Interviewer: The target is a LytTR family transcriptional regulator from Emticicia.

Target sequence: MNNELLITIDKHLTIRSSQILMLKADINYTHIVMEDGSSVLSSRTLGIFERRLFNQSFFRPNRSVIINLNYIVDFQQEASTIRMENDESITISRRRVKGFLKKSRNISYTNKDLSW

Starting minibinder sequence: MFALDMMDDDEKAKFEASVKKYEGADLSDLDALLTFTRDTFAANGLEVDANTMESLRELAPEPETHEEKADMVGLLLADGLEQADEEAQQ

Folding the sequences together gives this model.
Amino acid sequence: MNNELLITIDKHLTIRSSQILMLKADINYTHIVMEDGSSVLSSRTLGIFERRLFNQSFFRPNRSVIINLNYIVDFQQEASTIRMENDESITISRRRVKGFLKKSRNISYTNKDLSW
Amino acid sequence: MFALDMMDDDEKAKFEASVKKYEGADLSDLDALLTFTRDTFAANGLEVDANTMESLRELAPEPETHEEKADMVGLLLADGLEQADEEAQQ
Repeated sequence: MNNELLITIDKHLTIRSSQILMLKADINYTHIVMEDGSSVLSSRTLGIFERRLFNQSFFRPNRSVIINLNYIVDFQQEASTIRMENDESITISRRRVKGFLKKSRNISYTNKDLSW
Repeated sequence: MFALDMMDDDEKAKFEASVKKYEGADLSDLDALLTFTRDTFAANGLEVDANTMESLRELAPEPETHEEKADMVGLLLADGLEQADEEAQQ
């Protein structure tokens, strides 16, 4: 059975956490980028989503974005850069590198072995 | 848990002391959550800004445990420390 969470965006919309590629902070909302290229908007802050997704395969590499670890295609540790399946590159802030390395060891993905 | 990984030894010690000080507080009560957060930020020389206030208003009614809410405050603190680092490097 898949360990996935149903996330209610508002009282009318529920999505599966496995469908989310990443969540981005925007001026007045959180932009939820879906794995299929569509997007969903939420008025909740990124921090609330971070708590909701704590036990799922997600990580917040910087203040602007939460990524789904299952959709990483590459990680360049010396550049502190993660590449996602939609070809976006995400910089990991220096304070968050240790947490990323810890959490990504517990997640299987198809990219290169991460040394830590 | 993740918040501590974002902090140096001094920041971690201050955060852990604040968590212990407020271990009896009801963090579902917004006033108590604000008091805990302001004290926690002030120990690190930070003020609670409007964005953090909004996050606390969202957090207080949520069904998370005391420990989970305290961890969320830690993450908010780490965001503030990260922002302060970035501003100092400009």

Designer: All structures and outcomes here are computed, not measured by experiment.

Interviewer: Does changing the binder's Glu11 to Trp and Gln83 to Trp raise, lower or preserve binding?

Designer: It lowers predicted binding sharply. Glu11, in helix 2, forms a salt bridge with target Arg95, while Gln83, in helix 5, hydrogen-bonds to and rests against target Arg63. With both tryptophans, the binder has no reliable placement. Trading polar partners for bulky rings may be responsible, but neither change can be singled out.

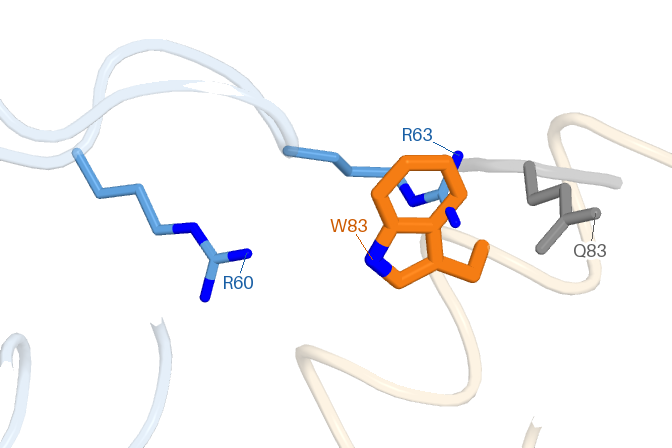
Binder Gln83 to Trp, overlaid on the earlier pose, with the old side chain gray, the new one orange, and target Arg60 and Arg63 blue. Each close-up shows one of several predicted models, with close polar atoms joined by dashes; only those that persist from model to model count as bonds in the text.

Interviewer: Does the candidate with Met6 to Asp and Gln89 to Trp show enhanced affinity over the running best, still the starting design?

Designer: No, predicted affinity is greatly diminished, and no dependable pose emerges. Met6, in helix 1, lies against target Arg95 and Arg96, with a backbone hydrogen bond to Arg95. Gln89, in helix 5, has no consistent contact. Aspartate complements arginine's charge but may lack the nonpolar reach to replace methionine, though the tryptophan could also contribute.

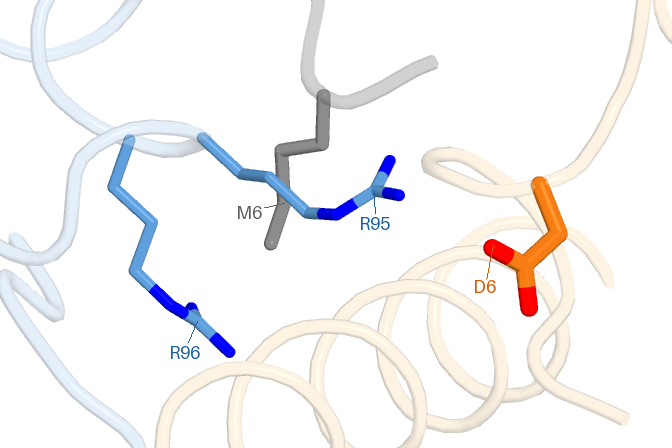
Binder Met6 to Asp, overlaid on the earlier pose, beside target Arg95 and Arg96.

Interviewer: Assume Glu64 to Met is introduced. Is binding predicted to drop?

Designer: No, it's predicted to rise substantially, making this the running best. This binder loop residue gives up a salt bridge with target Arg52 and settles against target Arg51, whose hydrocarbon stem plausibly suits methionine. Elsewhere, binder Glu58 gains a salt bridge with target Arg44, and binder Leu81 meets target Arg95.

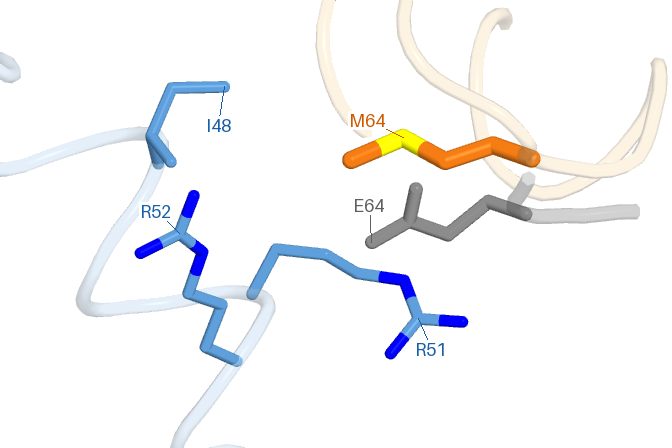
Binder Glu64 to Met, with target Ile48, Arg51 and Arg52.

Interviewer: I need a binder at least as good as the running best. Does Leu81 to Phe with Asp85 to Glu clear that bar?

Designer: Yes, it's predicted to surpass it by far, and both changes carry forward. These helix 5 positions keep their partners: Phe81 leans on target Arg95, and Glu85 forms salt bridges with target Arg94 and Arg95. A flat ring may cover arginine better, and a longer acid may reach more comfortably, but their contributions can't be separated.

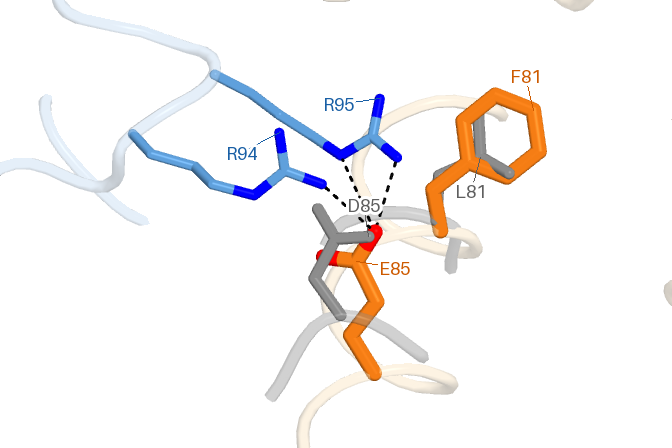
Binder Leu81 to Phe and Asp85 to Glu, with target Arg94 and Arg95.

Interviewer: Is Glu58 to Leu with Leu59 to Asp harmful or helpful?

Designer: Very harmful, the prediction suggests. In helix 4, Glu58 forms a salt bridge with target Arg44, hydrogen-bonds to target Thr45 and touches target Ile48, while Leu59 rests on target Arg51. Afterwards the binder sits differently: Leu58 meets target Asn28, and Asp59 takes over at Thr45 and Ile48. Moving the acid along the helix seems a poor substitute for the original arrangement.

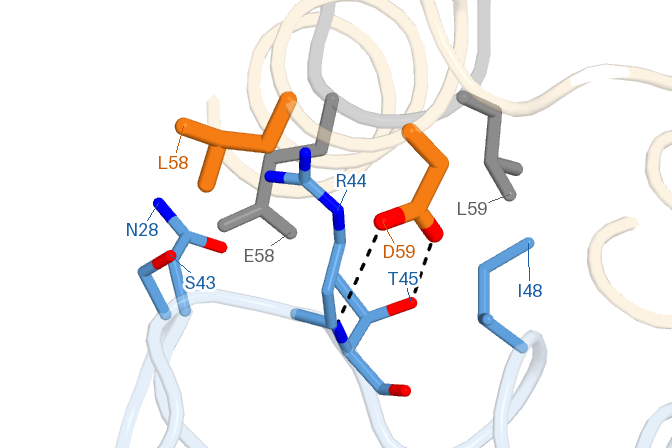
Binder Glu58 to Leu and Leu59 to Asp, with the old binder overlaid on the new pose, near target Asn28, Arg44, Thr45 and Ile48.

Interviewer: Does Met64 to Asn raise, lower or preserve binding?

Designer: It lowers predicted binding. Asn64 still touches target Arg51 from the loop, but that arginine loses its contact with binder Leu59 and its hydrogen bond to the backbone of binder Pro63. Since methionine outranks both glutamate and asparagine, this position appears to prefer a nonpolar side chain.

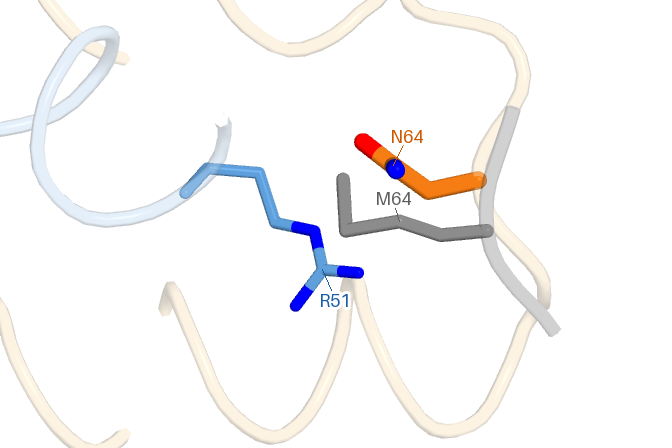
Binder Met64 to Asn, beside target Arg51.

Interviewer: Does the candidate with Phe2 to Leu and Asp79 to Glu show enhanced affinity?

Designer: No, computed affinity is diminished. In helix 1, Leu2 touches target Phe54 as Phe2 does. In helix 5, Glu79 stays against target Arg63 but switches its salt bridge from target Arg96 to Arg60. Either the lost ring or the redirected acid could account for the decline.

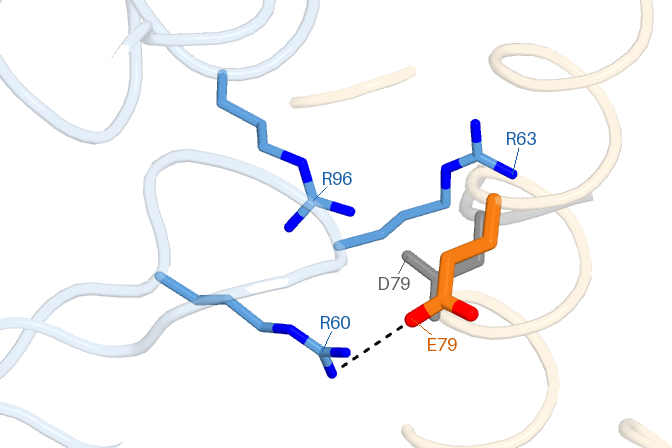
Binder Asp79 to Glu, with target Arg60, Arg63 and Arg96.

Interviewer: Suppose we change Met53 to Arg. Is binding predicted to drop?

Designer: Yes, it's predicted to drop. Neither side chain at this helix 4 position consistently reaches the target, so direct contacts don't explain it. Contacts shift elsewhere, with binder Leu59 leaving target Arg51, and added positive charge may be unwelcome near such a basic surface.

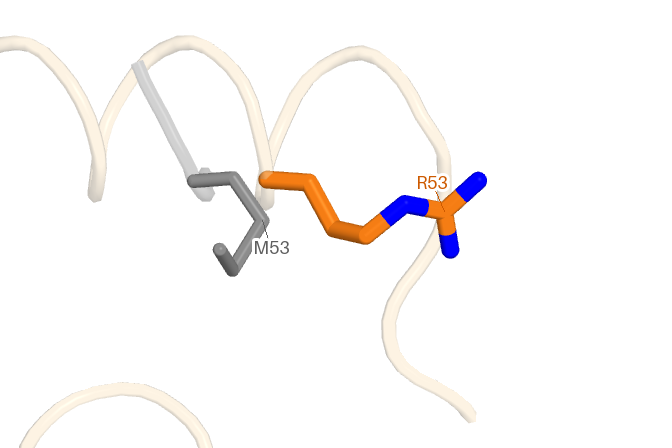
Binder Met53 to Arg, with no target residue near enough to draw.

Interviewer: Is the candidate with Glu58 to Arg and Glu82 to Phe at least as good as the running best?

Designer: No, it's predicted to fall far short, with no trustworthy placement on the target. Glu58 pairs with target Arg44, which an arginine would tend to repel. Glu82, in helix 5, hydrogen-bonds to target Ser93, touches target Arg95 and forms a salt bridge with target Arg96. Phenylalanine's side chain can't supply those polar bonds. Either change might be costly.

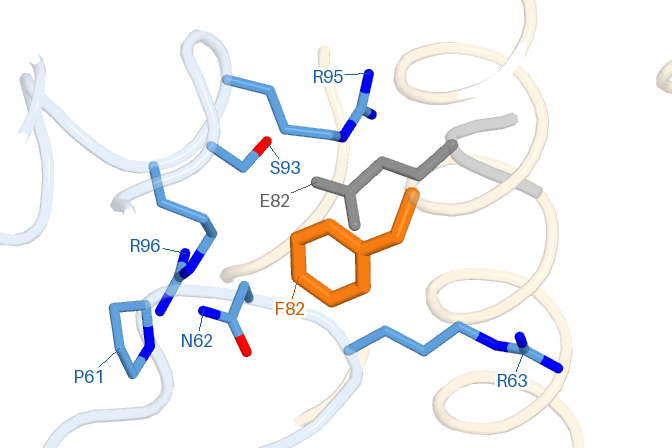
Binder Glu82 to Phe, among target Arg63, Ser93, Arg95 and Arg96.

Interviewer: Is Glu11 to Gln harmful or helpful?

Designer: Markedly harmful, as modelled. The salt bridge from helix 2 to target Arg95 becomes a hydrogen bond, and binder Asp5 stops nestling against target Lys98 and Lys102. Glutamine has nearly glutamate's shape, so the negative charge is probably what matters here.

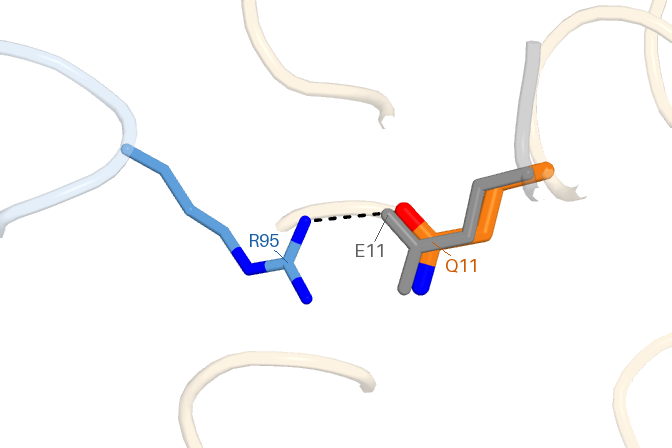
Binder Glu11 to Gln, beside target Arg95.

Interviewer: Does Ser55 to Val with Glu62 to Ser raise, lower or preserve binding?

Designer: It raises predicted binding, and both changes join the running best. Ser55, in helix 4, has no lasting contact, whereas valine fits against target Gly47, Ile48 and Arg51. In the loop, Glu62 touches Ile48 and pairs with target Arg52, while Ser62 only grazes Arg51. The pose shifts, and binder Glu58 gains a salt bridge with Arg51. The new nonpolar contact may outweigh the losses, though neither change is assessed alone.

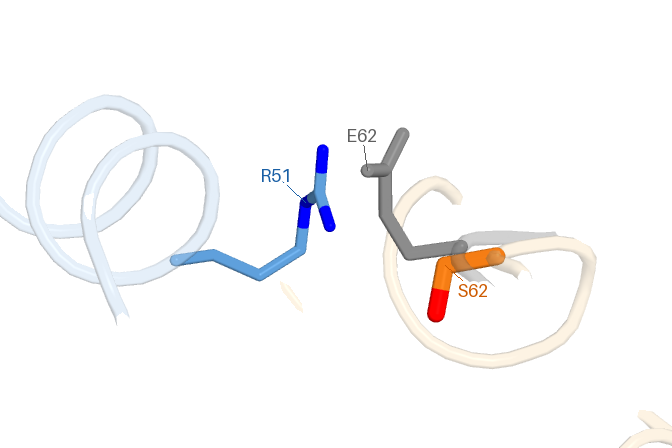
Binder Glu62 to Ser, with the old binder overlaid on the new pose, near target Arg51.

Interviewer: Does Val55 to Trp with Ala78 to Gln enhance affinity over that running best?

Designer: No, expected affinity is much diminished. Trp55 still touches target Gly47 and Ile48 and adds a hydrogen bond to Gly47's backbone, but loses target Arg51. In helix 5, Ala78 just brushes target Arg95, whereas glutamine lies against it and hydrogen-bonds. Meanwhile, binder Glu58 no longer presses against target Arg51 and Arg52. The extra bulk at either position may disturb the fit despite the new bonds.

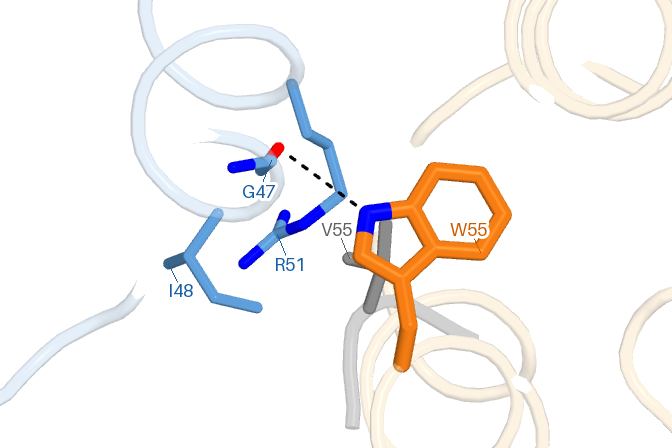
Binder Val55 to Trp, with target Gly47, Ile48 and Arg51.

Interviewer: Assume Glu54 to Lys is introduced. Is binding predicted to drop?

Designer: Yes, it's predicted to drop steeply. Binder Glu54, in helix 4, rests on target Ile48, which lysine hardly reaches. Binder Glu58 again loses its snug fit against target Arg51 and Arg52. Reversing the charge near the target's arginines plausibly matters, even though Glu54 has no salt bridge to them.

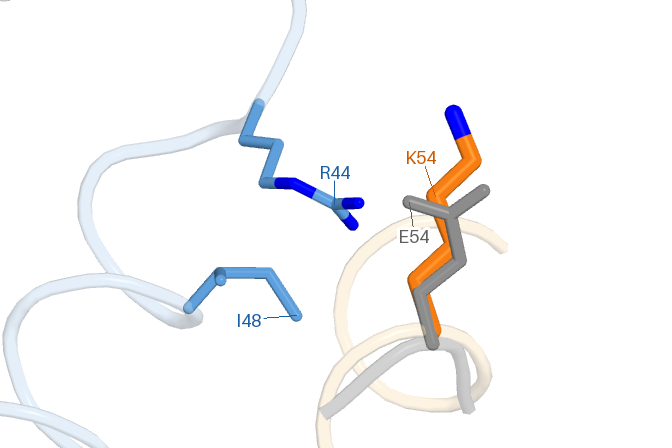
Binder Glu54 to Lys, with target Arg44 and Ile48.

Interviewer: I need something that at least equals the running best. Does Asp5 to Gln manage that?

Designer: Yes, it's predicted to roughly match it, so the running best keeps Asp5. From helix 1, aspartate touches target Lys98 and Lys102 and forms salt bridges with them. Glutamine loses the bridges but still lies against the lysines and also reaches target Gly99, which may compensate.

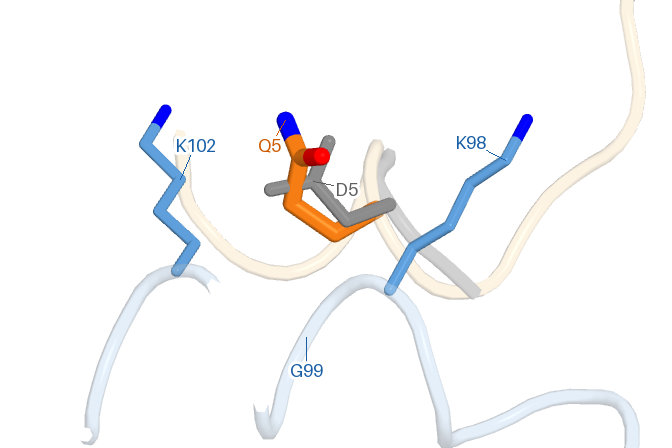
Binder Asp5 to Gln, with target Lys98, Gly99 and Lys102.

Interviewer: Is Met6 to Phe with Gln83 to Arg harmful or helpful?

Designer: Neither, going by the prediction, and they aren't carried forward. Phe6 keeps methionine's contacts with target Phe59 and Arg96 and the backbone hydrogen bond to target Arg95, and adds target Gly99. Arg83 still touches target Arg63 but brings like charges together, and binder Asp79 loses its salt bridge with Arg96. A gain and a loss may cancel, or both changes may be neutral.

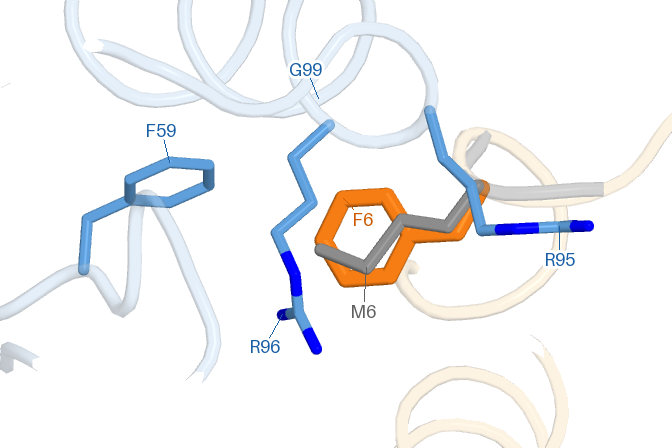
Binder Met6 to Phe, with target Phe59, Arg95, Arg96 and Gly99.

Interviewer: Does Val55 to Gln raise, lower or preserve binding?

Designer: It lowers modelled binding. Glutamine stays against target Gly47 and Ile48 but, like tryptophan, loses target Arg51, and binder Glu58 loosens from target Arg51 and Arg52. This suggests that a compact nonpolar side chain suits the surface around the glycine.

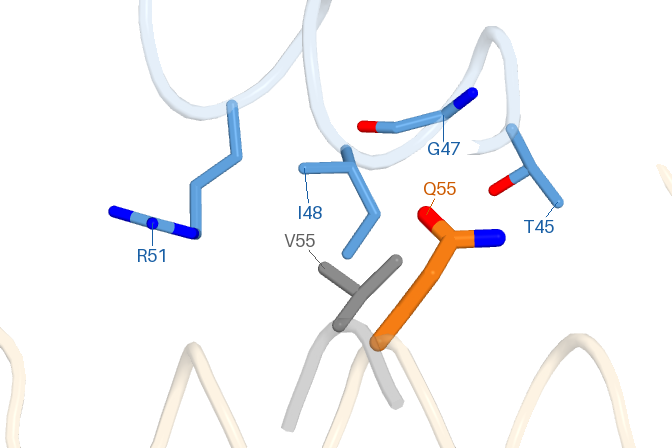
Binder Val55 to Gln, with target Thr45, Gly47, Ile48 and Arg51.

Interviewer: Which candidate ranks best overall?

Designer: The one combining Ser55 to Val, Glu62 to Ser, Glu64 to Met, Leu81 to Phe and Asp85 to Glu. It's predicted to bind far better than the start, with a confidently modelled interface.

Its sequence: MFALDMMDDDEKAKFEASVKKYEGADLSDLDALLTFTRDTFAANGLEVDANTMEVLRELAPSPMTHEEKADMVGLLLADGFEQAEEEAQQ

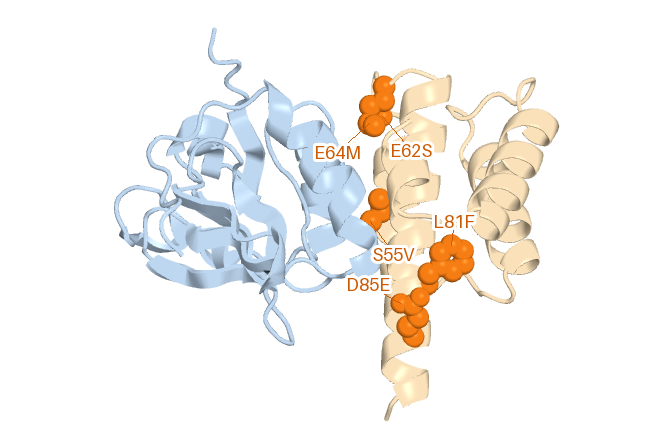
The whole final complex, with the target pale blue, the binder pale orange and side chains that differ from the start as orange spheres.

Interviewer: What does this target want from a binder?

Designer: The predictions favor acids facing its arginines. Binder Glu11 opposite target Arg95 is the clearest case, and binder Glu85 shares that partner. In the best design, binder Glu58 pairs with target Arg51 and Arg52, binder Asp79 with target Arg60, Arg63 and Arg96, and binder Glu82 with target Arg96. The charge on binder Asp5, which faces lysines, appears dispensable.

They also favor nonpolar side chains among those charges: compact Val55 against target Gly47, Ile48 and Arg51, Phe81 on target Arg95, and Met6, or possibly Phe, by target Phe59 and Arg96. Binder Met64 ends up against target Phe54, as do binder Met72 and Leu75.

They disfavor neutralizing binder Glu11, placing positive charge at binder positions 53 or 54, and putting polar amides at 55 or 64. Paired changes also warn, less conclusively, against replacing the acids at 58 and 82, or putting aspartate at 6 or tryptophan at 55.